Computed single-step and combined substitutions in a nanobody against an antibiotic biosynthesis monooxygenase

The target is an antibiotic biosynthesis monooxygenase from Streptomyces, and the sequence shown may be one domain of it.

Target, numbered sequentially: MSGDEHDEPVLTLMWEARAGEGRGDDLLAWARPRAAALRSGRTAPLRTELFRAPPDRVLCLTWWRAEEGAELPELPEPPAELSGRAVHRWRFASVEVWDGDSPAGG

Starting nanobody, also numbered sequentially along the chain: QVQLVESGGGLVQAGGSLRLSCAASGITSSINLMAWYRQDPGKQRALVARIYSGGGTYYDDSVKGRFTISRDNAKNTVHLQMNSLKPEDTAVYYCNAFSLSTQKDYWGQGTQVTVSS

Here is the predicted structure of the unmutated complex.
Amino acid sequence: MSGDEHDEPVLTLMWEARAGEGRGDDLLAWARPRAAALRSGRTAPLRTELFRAPPDRVLCLTWWRAEEGAELPELPEPPAELSGRAVHRWRFASVEVWDGDSPAGG
Amino acid sequence: QVQLVESGGGLVQAGGSLRLSCAASGITSSINLMAWYRQDPGKQRALVARIYSGGGTYYDDSVKGRFTISRDNAKNTVHLQMNSLKPEDTAVYYCNAFSLSTQKDYWGQGTQVTVSS
């Protein structure tokens, strides 16, 4: 079945935001339900991870089965009262994945 | 090797019900996502329903309210309860699982669902 086509690429979207001083927890609380909502659409991420780091930084990574250039759901800019700067956004093509159980070459 | 085995298909009259099951075996990594697709002759597979390991679901508009997807994470089993079946639901149904850690899709062999009027 799948042997007739190339696998669709996996894209990783980075959404990285920094809150105003001392507002990191508020930014995370704002981001959490929005990251969760990405999973409810027809186009939805394969995985979503949400991270925090001091001071006042939140990172959301999402993985998608999609061609480069595809329009994909993204988290919006945070409200101005929470934001310390514009969100940093990048798209990456997933090249290789290893974990502790991965065989060599796989 | 991961294998997905579907069961529960068959012939049923319109208005009837079927429950599809899919058991995944040989799993060495967590399965982020399980889904059911359908395929009509000469067409590409189309998503019917999807479920994340945490329980979030999605349904194609044509099946909302009639079909229910569920999964048992401990057994890596996914089910599709198909109620109020219509002749338009006739298709081969495929189980799908995706593992982000291997970046591989796993597919079952398919099970035929035929709904007679």

Every structure and every effect described here is computed, from predicted complexes judged at their binding interface, and none has been measured.

Step 1. The substitution is Y52->D, in CDR2 of the nanobody. In the starting design, which is the first working design, Y52 lies against target R39 and its side chain hydrogen-bonds to the backbone of target P45. The calculation disfavors the change, and the working design stays as it was. The model gives no reliable placement for D52. A likely reason is that the small, charged aspartate gives up the contact surface of the tyrosine ring.

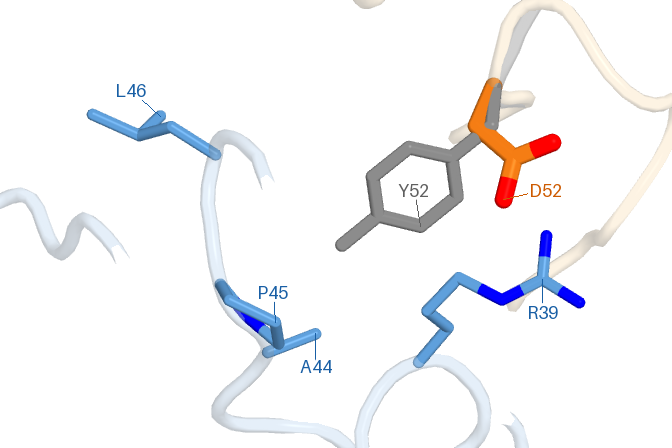
Close-up of Y52->D, with the variant laid onto the earlier design's pose: old side chain in gray, new one in orange, and target residues R39, A44, P45 and L46 in blue. Dashes in these pictures mark polar contacts in a single prediction; only those that persist from model to model count as bonds in the text.

Step 2. Three substitutions come together: L33->V in CDR1, Y52->S in CDR2 and F98->H in CDR3. L33 and F98 both rest on target L46, while Y52 keeps the R39 and P45 contacts described above. Computed binding goes down, and the trio is not carried forward. None of the three new residues is placed with confidence. All three side chains become smaller, so lost contact area may contribute, but the trial cannot say which change matters most.

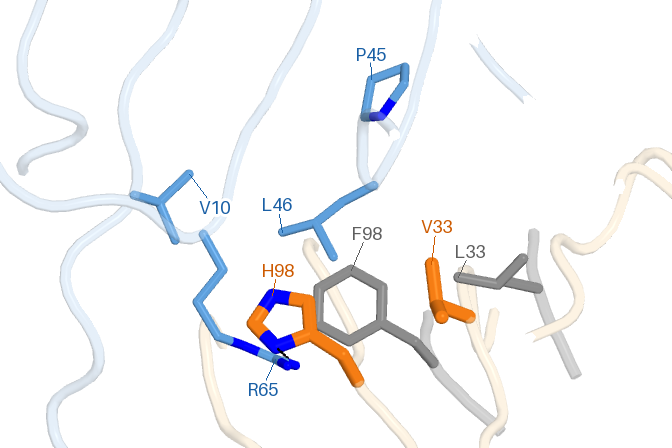
Close-up of F98->H and L33->V, with target residues V10, P45, L46 and R65.

Step 3. Y52->W again alters the CDR2 residue that touches R39 and bonds to the backbone of P45, this time keeping an aromatic side chain. The modelled interface deteriorates, and Y52 is retained. The position of W52 is uncertain. Tryptophan is bulkier than tyrosine and lacks its hydroxyl, and either difference could explain the loss.

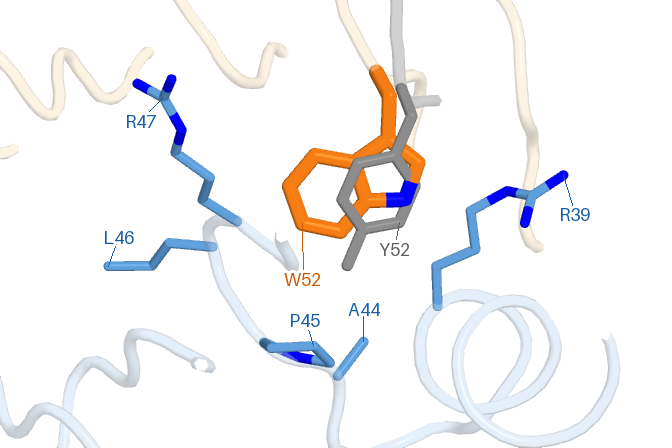
Close-up of Y52->W, with target residues R39, A44, P45, L46 and R47.

Step 4. Y58->I in CDR2 is paired with D105->S in CDR3. Y58 covers target G41 and R42, and D105 forms a salt bridge with target R65. The pair is predicted to diminish binding, so the working design is unchanged. Neither new side chain has a dependable pose. Serine carries no charge to pair with R65, which is a plausible part of the loss, though the isoleucine may share in it.

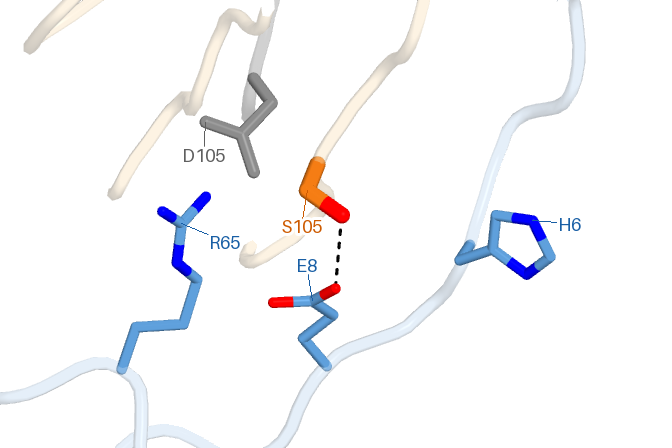
Close-up of D105->S, with target residues H6, E8 and R65.

Step 5. The same two positions change together, now as Y58->W + D105->E. The residues being replaced are again the tyrosine over G41 and R42 and the aspartate paired with R65. This time computed binding goes up, and the double variant becomes the working design. W58 still covers G41 and R42, and E105 keeps the salt bridge with R65, although it also sits near the like-charged target E8. The whole pose shifts. Retaining an aromatic ring and a negative charge probably helps, but the two effects are not separated.

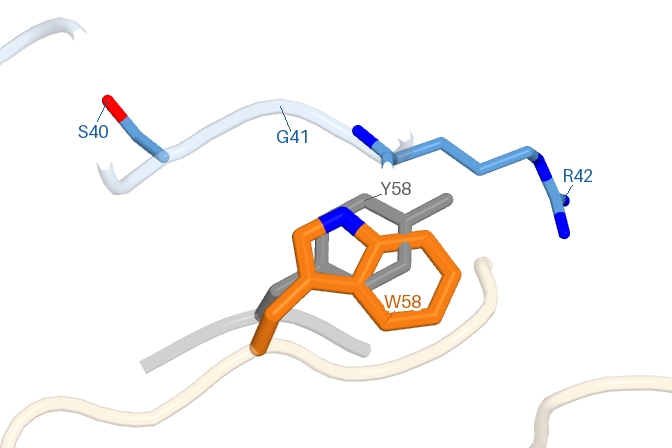
Close-up of Y58->W, with target residues S40, G41 and R42.

Step 6. The substitutions are R50->S + G56->N in CDR2 and F98->W in CDR3. In the working design, the R50 side chain hydrogen-bonds to the backbone of target R39, G41 and R42. G56 is only marginally in contact with R39, and F98 now lies against V10, L46 and R65. The modelled interface deteriorates sharply, and the triple variant is dropped. Its contacts cannot be read with confidence. Serine is too short to replace arginine's reach, which may account for some of the damage.

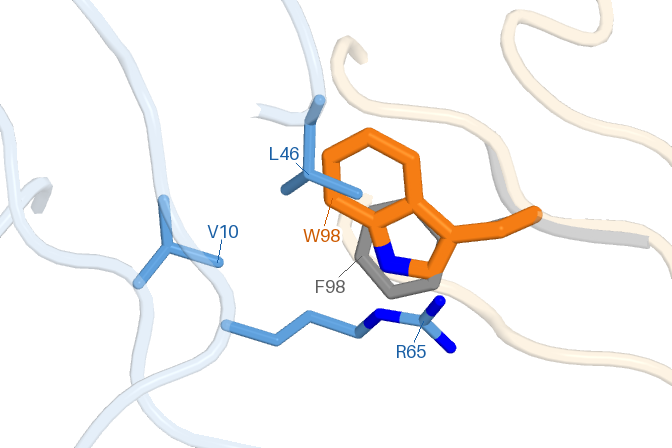
Close-up of F98->W, with the variant laid onto the earlier design's pose, beside target residues V10, L46 and R65.

Step 7. L33->W in CDR1 is combined with S101->W in CDR3. L33 rests on L46, whereas S101 makes only slight contact with target V97 and D99. The calculation strongly disfavors the pair, and both original residues remain. Neither tryptophan is confidently positioned. Two small or medium side chains become very large ones, so crowding is a reasonable suspicion, without showing which position suffers.

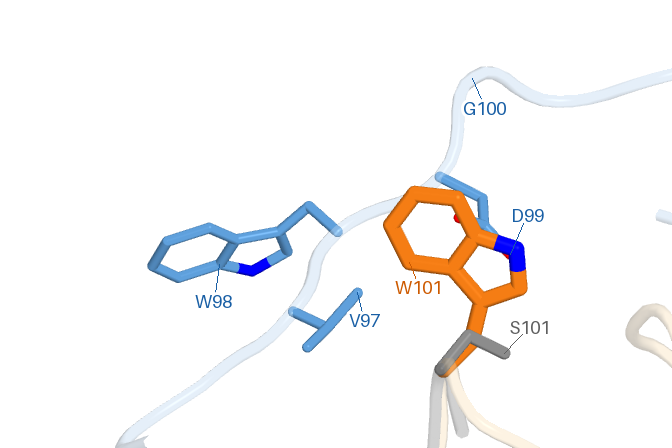
Close-up of S101->W, with the variant laid onto the earlier design's pose, beside target residues V97, W98, D99 and G100.

Step 8. S101->G removes the small CDR3 side chain that lies at the edge of V97 and D99. Computed binding is essentially unchanged, and the working design keeps S101. G101 has the same slight contacts, while the neighboring E105 gains packing against R65. A side chain that touches so little probably has little to lose.

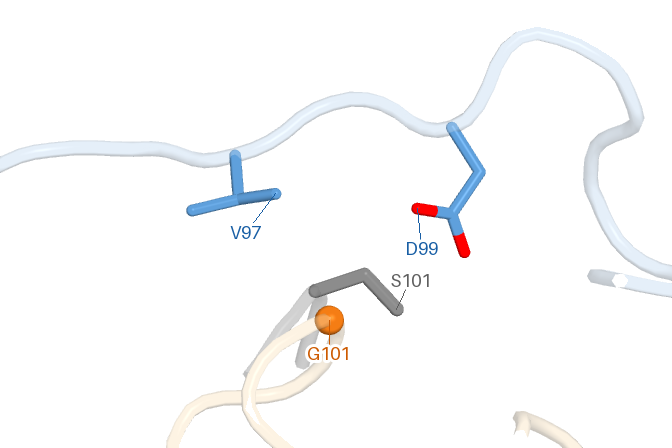
Close-up of S101->G, with target residues V97 and D99.

Step 9. Two CDR3 substitutions, F98->Y + E105->D, are made at once. F98 contacts V10, L46 and R65, and E105 pairs with R65 while lying close to E8. The pair is predicted to diminish binding by a wide margin and is set aside. The model is unsure of both new side chains. Both changes are chemically mild, and the contacts do not explain so large a drop.

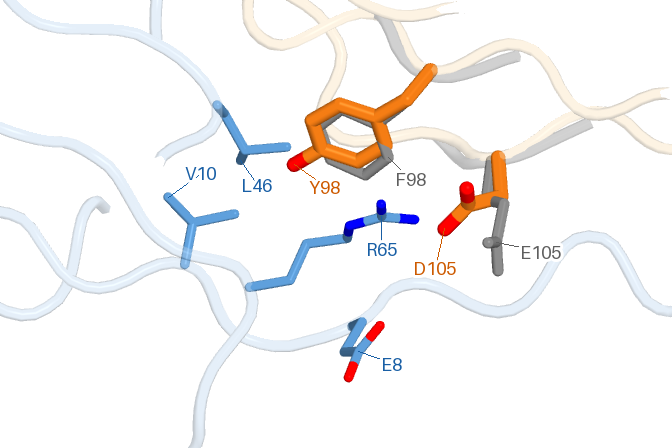
Close-up of F98->Y and E105->D, with the variant laid onto the earlier design's pose, beside target residues E8, V10, L46 and R65.

Step 10. Y52->F takes only the hydroxyl from the CDR2 tyrosine, which in the working design touches R39, P45 and L46 and hydrogen-bonds to the backbone of P45. The calculation disfavors it, and Y52 stays. F52 turns to A44 and P45. Elsewhere W58 loses its contact with G41, and the framework residue D60 loses a salt bridge with R42. Phenylalanine cannot make the tyrosine's side-chain hydrogen bond, which probably matters here.

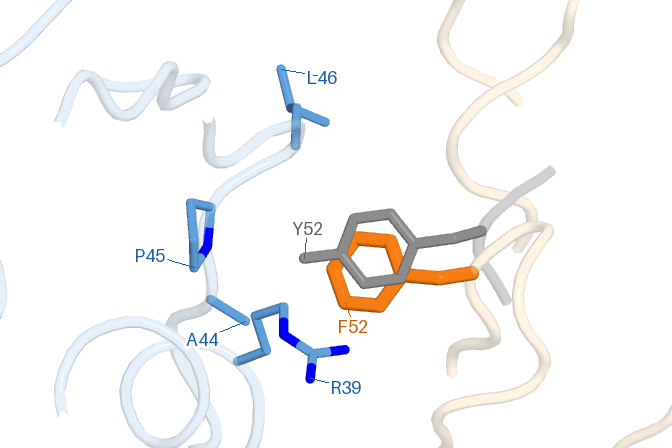
Close-up of Y52->F, with target residues R39, A44, P45 and L46.

Step 11. R50->Y + Y52->F in CDR2 are joined by E105->D in CDR3. The residues replaced are the arginine bonded to the backbone of R39, G41 and R42, the tyrosine on R39, P45 and L46, and the glutamate paired with R65. Computed binding falls steeply, and nothing is carried forward. No trustworthy contacts emerge for the new residues. Losing arginine's positive charge and the hydroxyl at 52 may both weigh in, but the causes remain mixed.

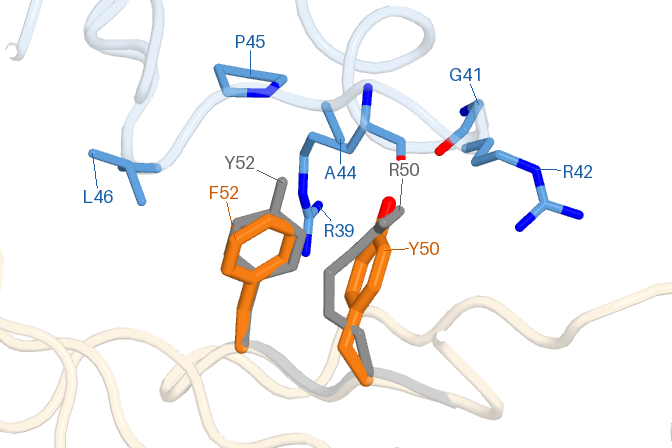
Close-up of Y52->F and R50->Y, with the variant laid onto the earlier design's pose, beside target residues R39, G41, R42, A44, P45 and L46.

Step 12. Y52->D returns, now in the working design that carries W58 and E105. The tyrosine's contacts with R39, P45 and L46 are again at stake. The calculation finds no real difference, so Y52 is kept. D52 forms a salt bridge with R39, N32 in CDR1 gains contact with L46 and a side-chain hydrogen bond to its backbone, and K104 reaches target H6. The framework residue R45 loses its contact with target M1. The new charge pairing may offset the lost ring, which suggests that the effect of this substitution depends on its surroundings.

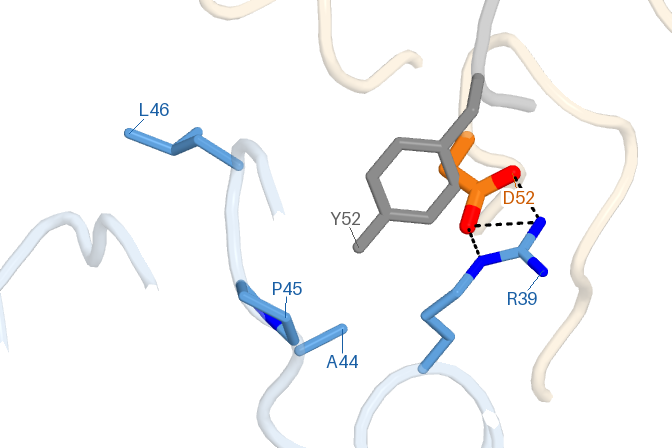
Close-up of Y52->D, with target residues R39, A44, P45 and L46.

Step 13. F98->N stands alone. The CDR3 phenylalanine it replaces lies against V10, L46 and R65. The modelled interface improves greatly, and N98 enters the working design. N98 still touches L46 and now hydrogen-bonds to R65. Q103 gains a hydrogen bond from its own backbone to R65 and contact with S94, but leaves V10. N32 gains contact with L46, Y52 loses its own, and the E105 salt bridge with R65 disappears. A compact polar amide probably suits this spot, where a hydrophobic leucine and a charged arginine lie side by side.

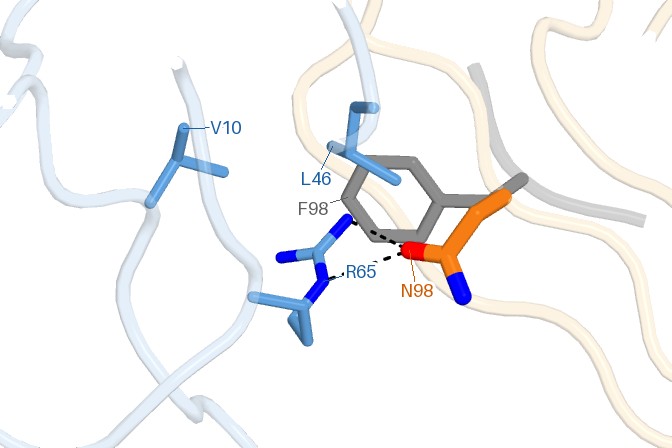
Close-up of F98->N, with target residues V10, L46 and R65.

Step 14. S29->L lies in CDR1, where S29 has no stable contact with the target. Computed binding holds level, and the working design retains S29. L29 does reach target D101, S102 and P103. In CDR3, L100 gains V97, while Q103 gains V10 but gives up S94 and V97. Y52 also regains L46. The new contacts may simply be balanced by the ones that are lost.

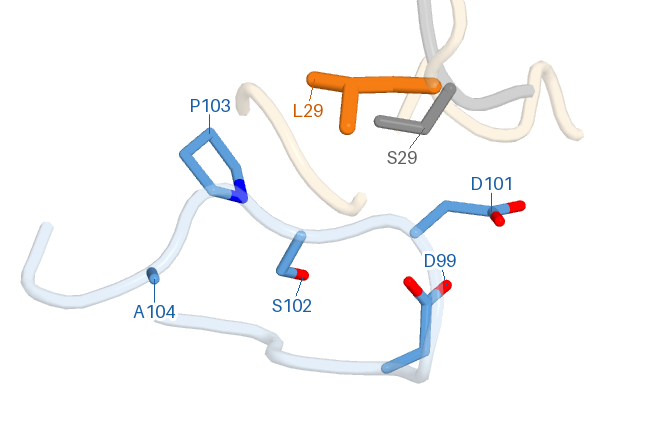
Close-up of S29->L, with target residues D99, D101, S102, P103 and A104.

Step 15. Q103->L + E105->D change two CDR3 residues. Q103 touches S94 and V97, its side chain hydrogen-bonds to the backbone of V95, and its backbone bonds to R65. E105 sits near E8. The calculation strongly disfavors the pair, and the working design stands. L103 keeps the backbone bond and packs against V10, L46 and W63, while D105 regains the salt bridge with R65. The pose shifts, however, and L46 loses N32 and L33, while R65 loses its bond with N98. Leucine cannot replace glutamine's side-chain hydrogen bond, a likely contributor, though aspartate's share is unknown.

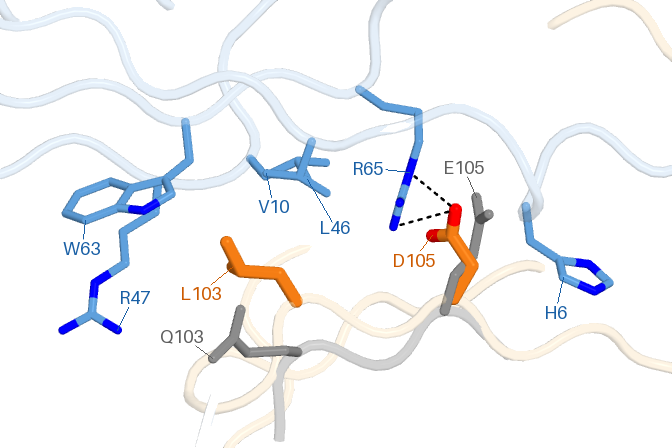
Close-up of Q103->L and E105->D, with the old binder laid onto the new pose, beside target residues H6, V10, L46, R47, W63 and R65.

Step 16. Three CDR2 residues change: R50->I + Y52->E + W58->E. R50 holds the backbone of R39, G41 and R42, Y52 contacts R39 and P45, and W58 covers G41 and R42. Computed binding drops heavily, and the triple variant is rejected. The predicted placement is too uncertain to interpret. The set removes a positive charge and two aromatic rings at once, which may be more than this loop can spare.

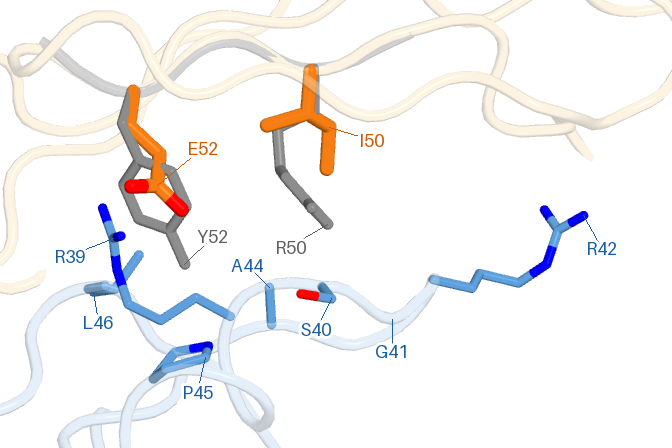
Close-up of R50->I and Y52->E, with the variant laid onto the earlier design's pose, beside target residues R39, S40, G41, R42, A44, P45 and L46.

Step 17. L33->G strips the side chain from the CDR1 leucine that rests on L46. This single substitution is predicted to diminish binding severely, and L33 remains. G33 makes no lasting contact with the target. Y52 gains A44, but R50 loses its hydrogen bonds to the backbone of R39 and G41. Glycine has no side chain to cover hydrophobic L46, the probable root of the loss.

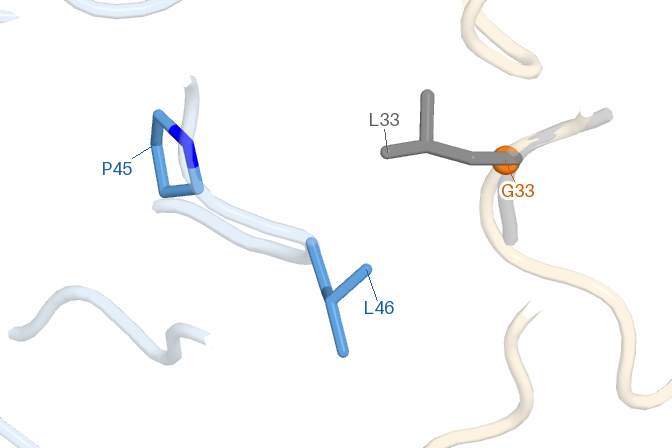
Close-up of L33->G, with target residues P45 and L46.

Step 18. L33->F in CDR1 accompanies W58->L in CDR2. The leucine rests on L46, and the tryptophan covers G41 and R42. The modelled interface deteriorates markedly, leaving both residues as they were. Neither replacement settles into a credible position. Leucine lacks the aromatic surface of tryptophan, and phenylalanine is larger than leucine. Either mismatch could be responsible.

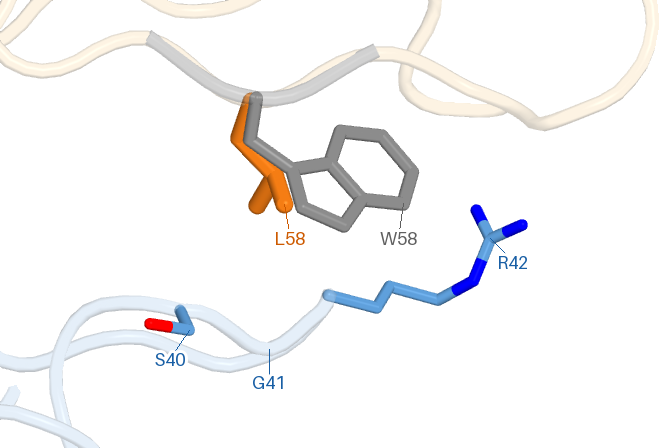
Close-up of W58->L, with the variant laid onto the earlier design's pose, beside target residues S40, G41 and R42.

Step 19. S29->L in CDR1, G56->N in CDR2 and Q103->R in CDR3 are made together. S29 and G56 have no stable target contact, while Q103 touches S94 and V97 and bonds to R65 and to the backbone of V95. The trio is favored by the calculation and becomes the working design. L29 meets D101, N56 meets R39, and R103 keeps its backbone bond to R65 while its side chain bonds to the backbone of both S94 and V95. Y52 regains L46, W58 gains a hydrogen bond to the backbone of S40, and N32 leaves L46. Arginine's longer, polar side chain plausibly helps at 103, but the gain belongs to the set.

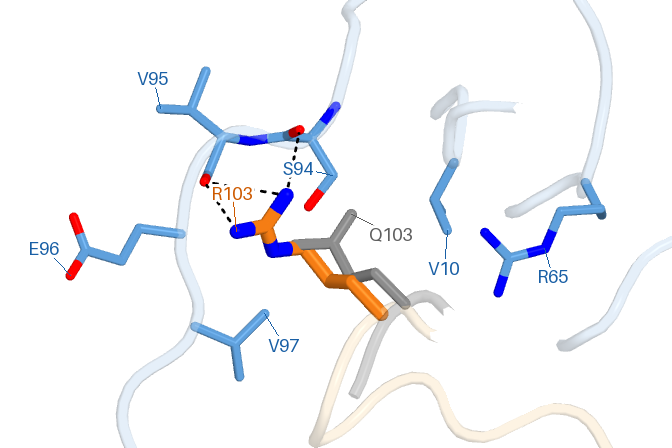
Close-up of Q103->R, with target residues V10, R65, S94, V95, E96 and V97.

The last working design is also the best overall, with a computed interface far better than that of the starting nanobody. It carries S29->L, G56->N, Y58->W, F98->N, Q103->R and D105->E.

Final nanobody: QVQLVESGGGLVQAGGSLRLSCAASGITLSINLMAWYRQDPGKQRALVARIYSGGNTWYDDSVKGRFTISRDNAKNTVHLQMNSLKPEDTAVYYCNANSLSTRKEYWGQGTQVTVSS

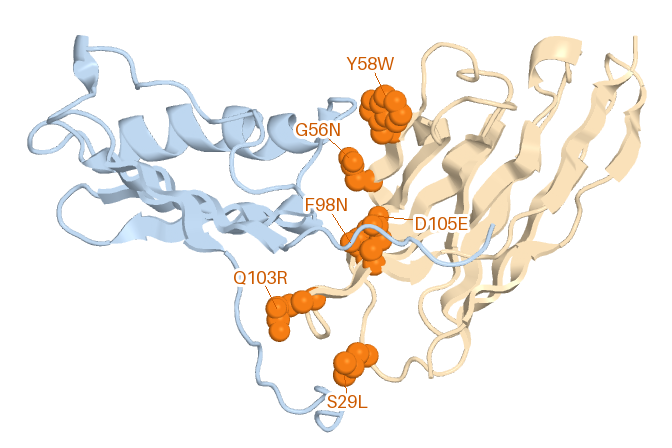
The whole final complex, with the target in pale blue, the binder in pale orange, and the side chains that differ from the start as orange spheres.

What this target wants from a binder

The predictions favor a binder that covers L46, holds the exposed backbone of the R39 to P45 stretch, and meets R65 and the S94 to V97 loop with polar groups.

At 33, they favor leucine against L46. Removing the side chain is costly by itself, and valine, phenylalanine and tryptophan all appear in disfavored combinations. At 50, arginine's side chain holds the backbone of R39, G41 and R42. Serine, tyrosine and isoleucine each fail there, though always alongside other changes. At 52, tyrosine supplies both a ring and a hydroxyl. Phenylalanine and tryptophan are each disfavored alone, while aspartate is harmful in one setting and neutral in another. At 58, a large aromatic residue over G41 and R42 looks preferable to isoleucine, leucine or glutamate, although no trial isolates this.

At 98, the clearest single result favors asparagine, small and polar, beside L46 and R65. Larger aromatic residues are not supported there. At 103, a long polar side chain that can bond to the backbone of S94 and V95 seems to suit the loop better than leucine, again with other changes present. At 105, an acidic residue is the cautious choice. Glutamate appears in the best design, yet it lies near E8 and no longer pairs with R65, so its own value is unclear. Position 101 tolerates glycine, whereas tryptophan appears only in a poor pair. Leucine at 29 is neutral alone, and asparagine at 56 appears in both a poor set and a good one, so neither is a dependable source of gain.

The main things to avoid are emptying the contact with L46, giving up the side-chain bonds to the target's backbone, and assuming that a substitution will behave the same way once its neighbors have changed. Whether any of these designs binds in reality remains unknown.